The target is the enamine deaminase RidA (YjgF/YER057c/UK114 family) from Actinomycetota.

Target sequence: MEPADLPPSPHTLVNPPELGPTPGFSHAVVPAPGRAVHLAGQIASGPGGTLVARDLPDQFGVALDNVVTALRACGGAPEHLVSLTIYTTDVPGYRSAAREIGRAYRARLGRHYPAMALLGVTDLFEPGALVELVGAAVIPDSGPGGTSA

Starting nanobody, numbered sequentially along the chain: EVQLVESGGGLVQPGGSLRLSCAASGFTSSNYVMAWFRQAPGKEREGVSGIFIVDGSTYYADSVKGRFTISSDNAKNTVYLQMNSLRPEDTAVYYCARMPPSYNFDLEPEDFPYWGKGTLVTVSS

Here is the predicted structure of the unmutated complex.
Amino acid sequence: MEPADLPPSPHTLVNPPELGPTPGFSHAVVPAPGRAVHLAGQIASGPGGTLVARDLPDQFGVALDNVVTALRACGGAPEHLVSLTIYTTDVPGYRSAAREIGRAYRARLGRHYPAMALLGVTDLFEPGALVELVGAAVIPDSGPGGTSA
Amino acid sequence: EVQLVESGGGLVQPGGSLRLSCAASGFTSSNYVMAWFRQAPGKEREGVSGIFIVDGSTYYADSVKGRFTISSDNAKNTVYLQMNSLRPEDTAVYYCARMPPSYNFDLEPEDFPYWGKGTLVTVSS
Repeated sequence: MEPADLPPSPHTLVNPPELGPTPGFSHAVVPAPGRAVHLAGQIASGPGGTLVARDLPDQFGVALDNVVTALRACGGAPEHLVSLTIYTTDVPGYRSAAREIGRAYRARLGRHYPAMALLGVTDLFEPGALVELVGAAVIPDSGPGGTSA
Repeated sequence: EVQLVESGGGLVQPGGSLRLSCAASGFTSSNYVMAWFRQAPGKEREGVSGIFIVDGSTYYADSVKGRFTISSDNAKNTVYLQMNSLRPEDTAVYYCARMPPSYNFDLEPEDFPYWGKGTLVTVSS
């Protein structure tokens, strides 16, 4: 999969040197003025509501597609994400698949790195779900770098 | 001062083996990723293998899977790359690199803030 070529984010990504290098995420995001979008958690569900992938990197990709789909339905675009929280039932499996997950991420969000966390959880609501993604975005008011659908 | 020092490179015949070592010093974190990259003449630096030190999880480039094994000795702050069944296309300068853990990377050189100087591996008759 080829990396996405996104416009620059309209938001300010803040990475204080005191907190160390931040490969693949930002410590903070200060959004441009705009409309806040709170996205529901997304798993690797297809249009029929059932899981459409088995392994963790494929589930991550489908779940991230669903985040982007929900955001686009609000008139947003991937570079408008301000945060993305990753819940997984299998943190060691996530680390082992980090290369494949990174490719899935870049294919959809390019080098846009919002504020992020990854947390291990005992279980997810949907049986068989290995990962759930919870995003938030701000769709900027009209201006440089803003994108309206 | 933080430092990564590779060793173990050399000249080897096709089908042979080498073990590379990377000694780390001056780092204080116990949760990090170590990786091996390589750069053949005229080519871009590419990821070879990585290891999450906290739990030993590993990953490999498709071109080396089954032939190379990454491992660590945390007591010695040293990471190894065992390279078996070497081929002429494995000829490259091999670099050790270190970063904090990341949630969404695929062994990109730009994600690694710390690098060794490299050790040359030549696979030739």

All structures and effects described here come from comparing computed models of the complex, and none has been measured.

## Round 1: position 58

The edit is T to A at position 58, in CDR2, and predicted affinity increases. Both side chains only graze target S96, so local contacts do not explain the gain. Elsewhere, binder Y59 settles against target R99, while binder D106 leaves R99 and R103 to rest on target R106 and pair with target R111. This variant becomes the template, the best design so far, on which further edits are made.

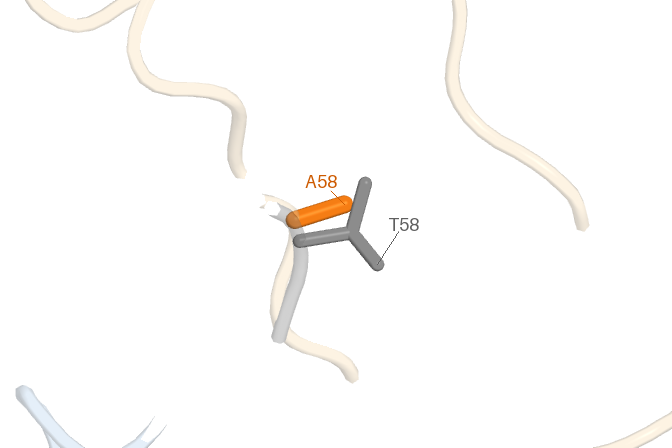
T to A at position 58, with the old side chain gray and the new one orange; target residues, blue in close-ups, are too distant to appear here. Only one of the repeated predictions is pictured each time, with dashes for its possible hydrogen bonds; the text counts only contacts that most of the models share.

## Round 2: position 106

With D to R at position 106, in CDR3, predicted affinity is essentially unchanged. The aspartate forms salt bridges with target R106 and R111. The arginine gives these up and sits near the like charge of R111, but lies against target P23, G24 and Y113. The new packing plausibly offsets the poorer electrostatics. The template stays.

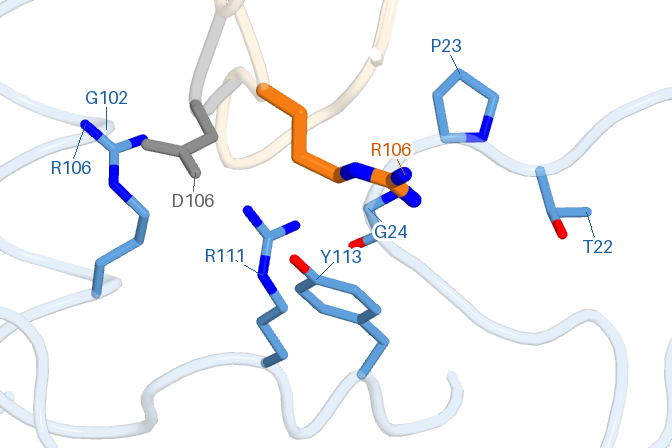
D to R at position 106, with target P23, G24, R106, R111 and Y113.

## Round 3: positions 52 and 103

Two edits, F to R at position 52 and Y to H at position 103, bring a large decrease in predicted affinity, and no reliable pose emerges. In the template, binder F52 in CDR2 rests on target R95 and A98. Binder Y103 in CDR3 covers target F25, M116, A117 and L118, and its backbone hydrogen-bonds to target Y94. Arginine could repel R95, and the smaller, more polar histidine could fit that nonpolar patch poorly. Either may be responsible, and neither is kept.

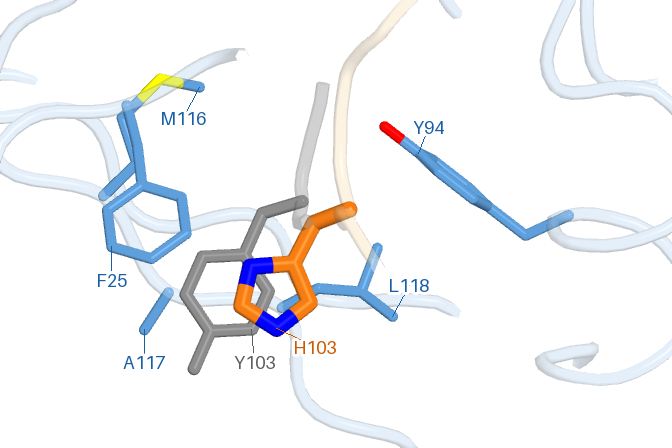
Y to H at position 103, with target F25, Y94, M116, A117 and L118.

## Round 4: positions 52 and 113

F to Q at position 52, together with P to T at position 113 in CDR3, leaves predicted affinity about level. The glutamine keeps contact with target R95 but not A98, and the threonine touches target P21 as the proline does. Binder Y59 now reaches A98 and hydrogen-bonds to the backbone of R95, perhaps making up for the missing ring. The template is retained.

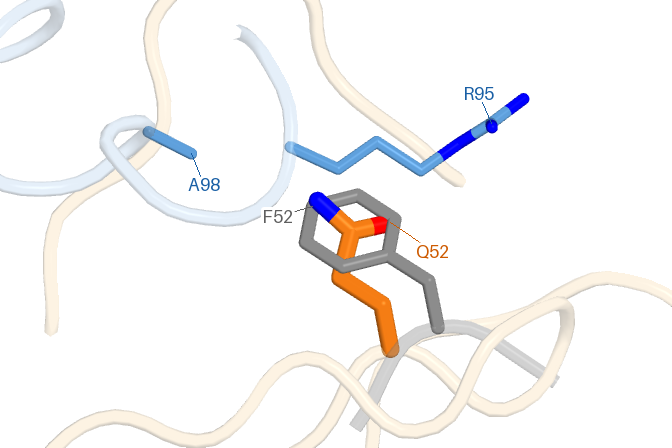
F to Q at position 52, with target R95 and A98.

## Round 5: positions 106 and 107

When D to R at position 106 is combined with L to D at position 107, predicted affinity increases greatly. In CDR3, binder L107 lies against target A98 and R99; its replacement still touches R99 and adds a salt bridge to it. Binder R106 trades the aspartate's salt bridges for packing and a hydrogen bond with target Y113. Binder S57 also gains a hydrogen bond to the backbone of target P92, and framework K65 pairs with target E100.

Since the arginine alone makes no difference in round 2, the gain likely comes from D107 or from the two working together. Both edits enter the template.

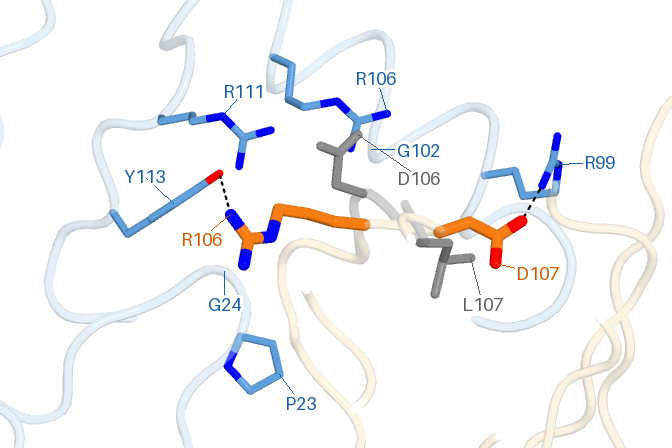
D to R at position 106 and L to D at position 107, with target R99, R106, R111 and Y113.

## Round 6: position 104

Predicted affinity decreases with N to V at position 104, in CDR3. The asparagine hydrogen-bonds to the backbone of target G24 and sits against target Y105 and M116. Valine keeps the latter contacts and adds target Y113, but has no polar group to offer G24. The extra nonpolar contact apparently fails to repay that loss, and the edit is dropped.

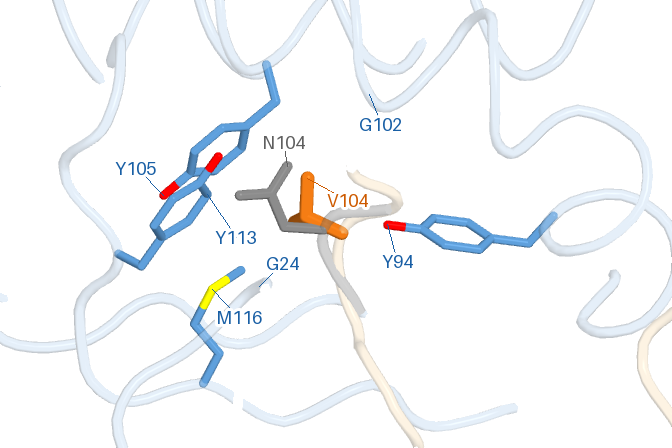
N to V at position 104, with target G24, Y105, Y113 and M116.

## Round 7: position 104

The edit N to I at position 104 also decreases predicted affinity. Isoleucine touches target G24, Y105, Y113 and M116, yet cannot make the asparagine's hydrogen bond. Binder S102 shifts its own hydrogen bond from target P23 to G24, and binder K65 loses its salt bridge to target E100. In this setting, more hydrocarbon seems a poor substitute for the amide, so the template keeps N104.

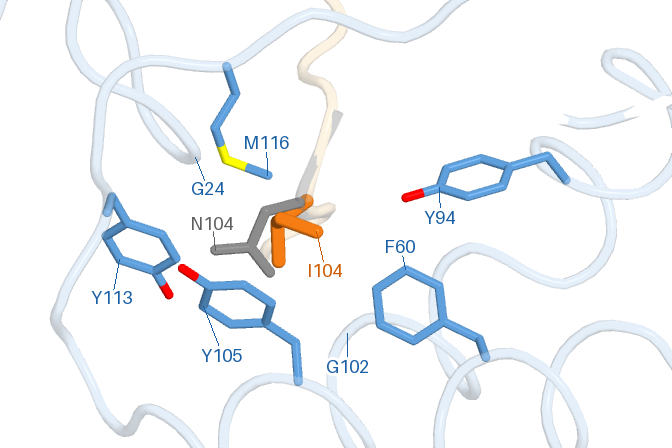
N to I at position 104, with target G24, Y105, Y113 and M116.

## Round 8: positions 52 and 106

F to E at position 52 and R to Q at position 106 together decrease predicted affinity sharply, leaving the nanobody without a dependable placement. Glutamate might be expected to suit target R95, but it removes the ring that covers R95 and A98 and adds charge near binder D55. Glutamine may lose the arginine's hold on target Y113. These effects cannot be separated, and both edits are discarded.

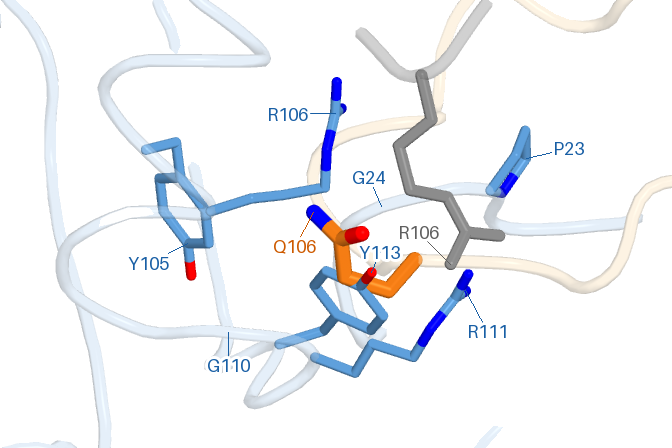
R to Q at position 106, laid onto the template's pose, with target P23, G24, R111 and Y113.

## Round 9: positions 103 and 106

For Y to F at position 103 with R to H at position 106, the decrease in predicted affinity is large and the pose is uncertain. Phenylalanine removes only a hydroxyl, and the template's hydrogen bond from this position to target Y94 uses the backbone. Histidine lacks the reach of the arginine that meets target Y113. Even so, the conservative edit cannot be assumed harmless, as it is not tested alone. The template stands.

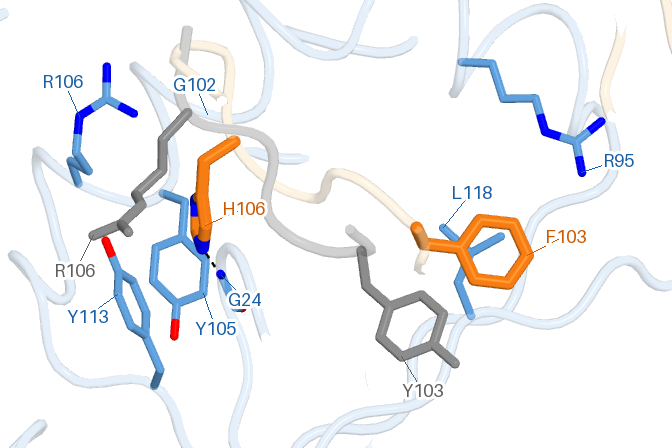
Y to F at position 103 and R to H at position 106, with target G24, R106, Y113 and L118.

## Round 10: position 52

On its own, F to I at position 52 decreases predicted affinity steeply. Isoleucine still touches target R95 but loses A98. Binder S57 lets go of target P92 and R95, and binder K65 parts from target E100. The glutamine of round 4 also loses A98, with no net cost, so that contact is an incomplete explanation. The branched side chain may instead unsettle the seating of CDR2. F52 remains.

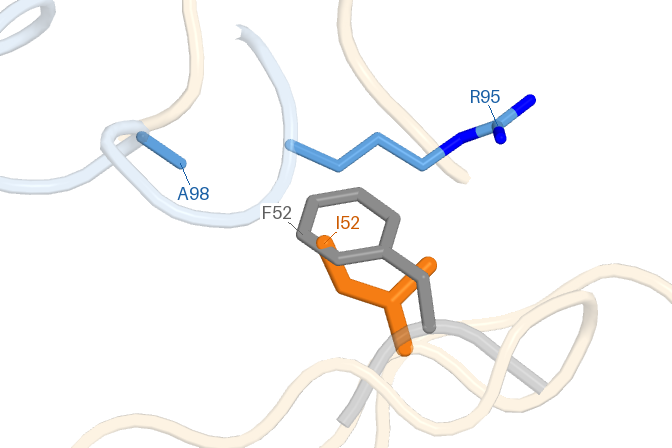
F to I at position 52, with target R95 and A98.

## Round 11: positions 102, 104 and 106

This round combines S to D at position 102, N to D at position 104 and R to H at position 106. Predicted affinity decreases heavily, and the model finds no convincing pose. In the template, binder S102 and N104 in CDR3 hydrogen-bond to the backbone of target P23 and G24. Aspartates could place negative charge against backbone carbonyls there, while histidine may weaken the contact with target Y113. No single edit can be blamed, and none is carried forward.

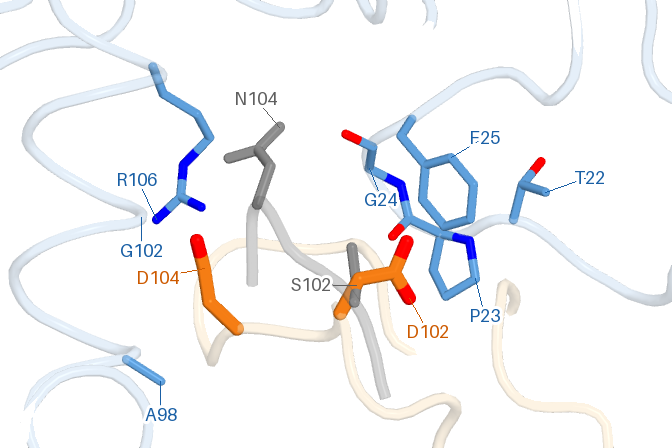
S to D at position 102 and N to D at position 104, laid onto the template's pose, with target P23, G24 and F25.

## Round 12: position 107

Changing D to Q at position 107 decreases predicted affinity. Glutamine still lies against target R99 but, being neutral, cannot form the salt bridge. Binder F105 also loses its contacts with target R99 and R106. Together with round 5, this suggests that negative charge is what makes position 107 useful, and the template keeps it.

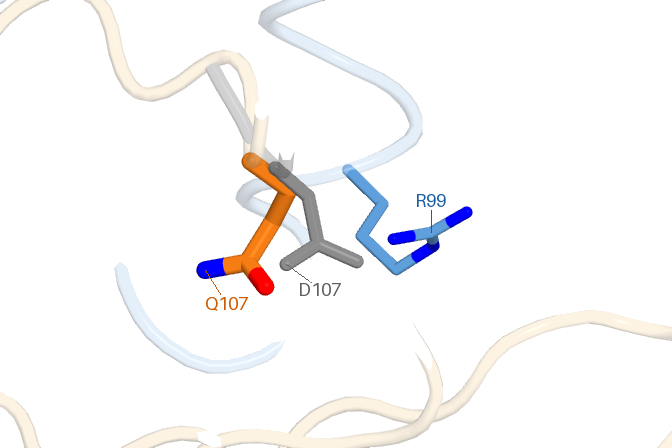
D to Q at position 107, with target R99.

## Round 13: position 55

D to Y at position 55, in CDR2, produces a large decrease in predicted affinity. Both side chains touch target R95, but only aspartate forms a salt bridge with it. The hydrogen bond from binder S57 to target P92 disappears too. Contact with the arginine appears insufficient without the complementary charge, although the ring's bulk may contribute. The edit is set aside.

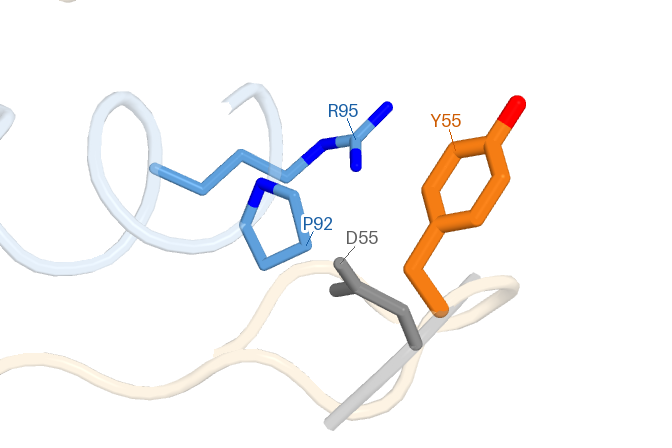
D to Y at position 55, with target P92 and R95.

## Round 14: position 102

With S to R at position 102, predicted affinity decreases. Arginine preserves both the packing on target P23 and the hydrogen bond to its backbone, so the cost seems to lie elsewhere. Binder P100 slips off P23, and binder F105 loses target R99 and R106, suggesting that the long side chain disturbs the fit of CDR3. The template is unchanged.

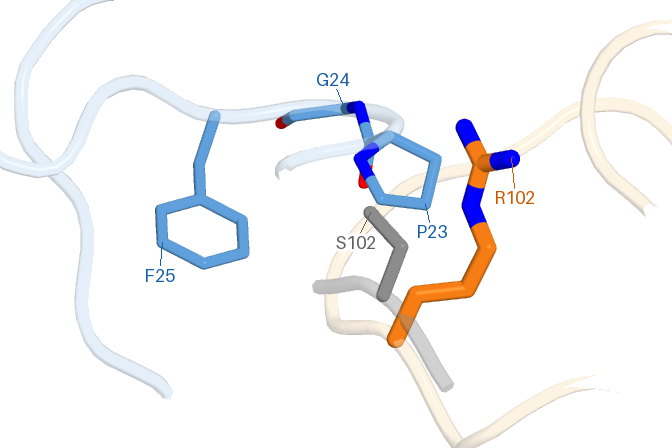
S to R at position 102, with target P23, G24 and F25.

## Round 15: positions 102 and 104

Pairing S to P at position 102 with N to V at position 104 decreases predicted affinity. Proline still touches target P23, and valine meets target Y105, Y113 and M116, but the hydrogen bonds to the backbone of P23 and G24 are gone. Valine alone already costs something in round 6, so the proline's share is unclear. Neither edit is adopted.

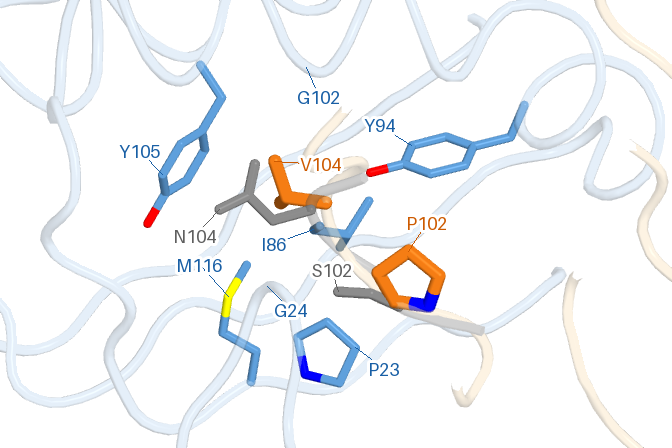
S to P at position 102 and N to V at position 104, with target P23, G24, Y105 and M116.

## Round 16: positions 59, 104 and 105

The edits are Y to F at position 59, N to V at position 104 and F to Y at position 105, and predicted affinity increases. The CDR2 ring at position 59 moves from target R99 to A98. Binder Y105, in CDR3, keeps the phenylalanine's contact with A98 and its backbone hydrogen bond to target R106, but leaves R99. Valine again exchanges the bond to target G24 for contact with Y113. Elsewhere, binder R106 gains target P23, and binder D111 pairs with target R111.

Because valine is unfavorable alone, one or both aromatic edits probably outweigh its cost or create a setting that suits it. All three join the template.

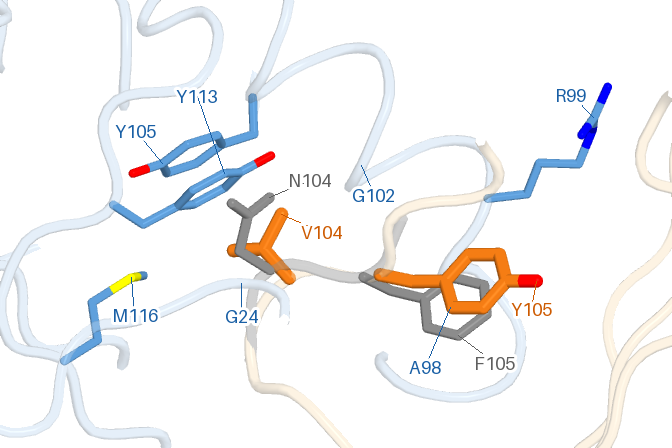
N to V at position 104 and F to Y at position 105, with target G24, A98, Y105, Y113 and M116.

## Round 17: positions 59 and 111

F to R at position 59, with D to E at position 111 in CDR3, decreases predicted affinity markedly. The arginine leaves target A98 for S96 and R99 and hydrogen-bonds to the backbone of target R95. Glutamate preserves the salt bridge to target R111, while binder K65 loses its bridge to target E100. Added positive charge on an arginine-rich helix is a plausible cause, though the edits are not tested separately. The template stays.

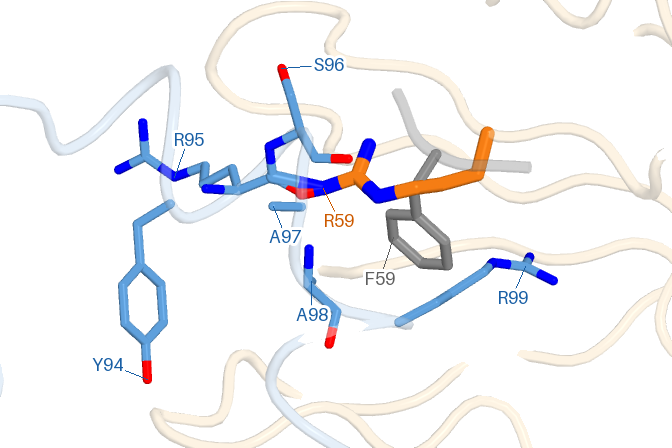
F to R at position 59, with target R95, S96, A98 and R99.

## What the predictions favor

The best design is the template from round 16, with A58, F59, V104, Y105, R106 and D107 in place of the starting residues. Its modelled interface is confident, and its predicted affinity is far above that of the starting nanobody.

Final sequence: EVQLVESGGGLVQPGGSLRLSCAASGFTSSNYVMAWFRQAPGKEREGVSGIFIVDGSAFYADSVKGRFTISSDNAKNTVYLQMNSLRPEDTAVYYCARMPPSYVYRDEPEDFPYWGKGTLVTVSS

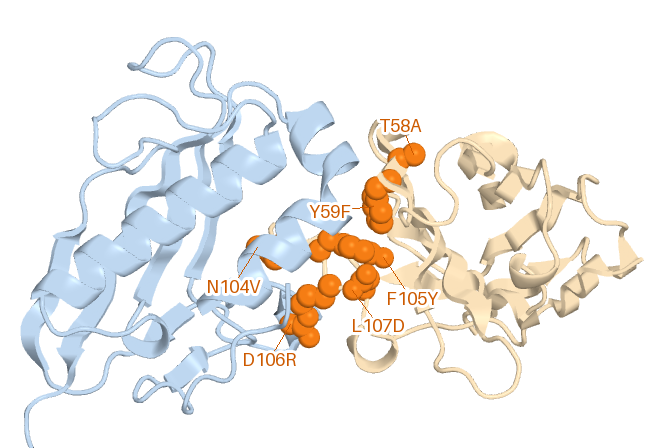
The final complex, with the target pale blue, the binder pale orange and side chains that differ from the start as orange spheres.

The predictions favor acidic side chains facing the target's arginines: binder D55 against R95, D107 against R99 and R106, and D111 against R111. Single edits support the first two. Binder position 106 is an exception, where arginine serves alongside D107 by lying against target P23 and Y113.

Aromatic rings at binder positions 52, 59 and 105 gather around target A98, while binder Y103 covers target F25 and the strand from M116 to L118. Every variant that changes Y103 or replaces binder R106 loses its pose, though always in combination with other edits. Against the target loop at P23 and G24, the models favor a small hydrogen-bonding serine at position 102. Position 104 prefers asparagine to valine or isoleucine when edited alone, and valine appears in an improved design only with F59 and Y105.

The predictions argue against removing the charge at binder position 55 or 107, placing isoleucine at 52 or arginine at 102, and, less certainly, adding positive charge at 52 or 59 beside the target's arginine-rich helix.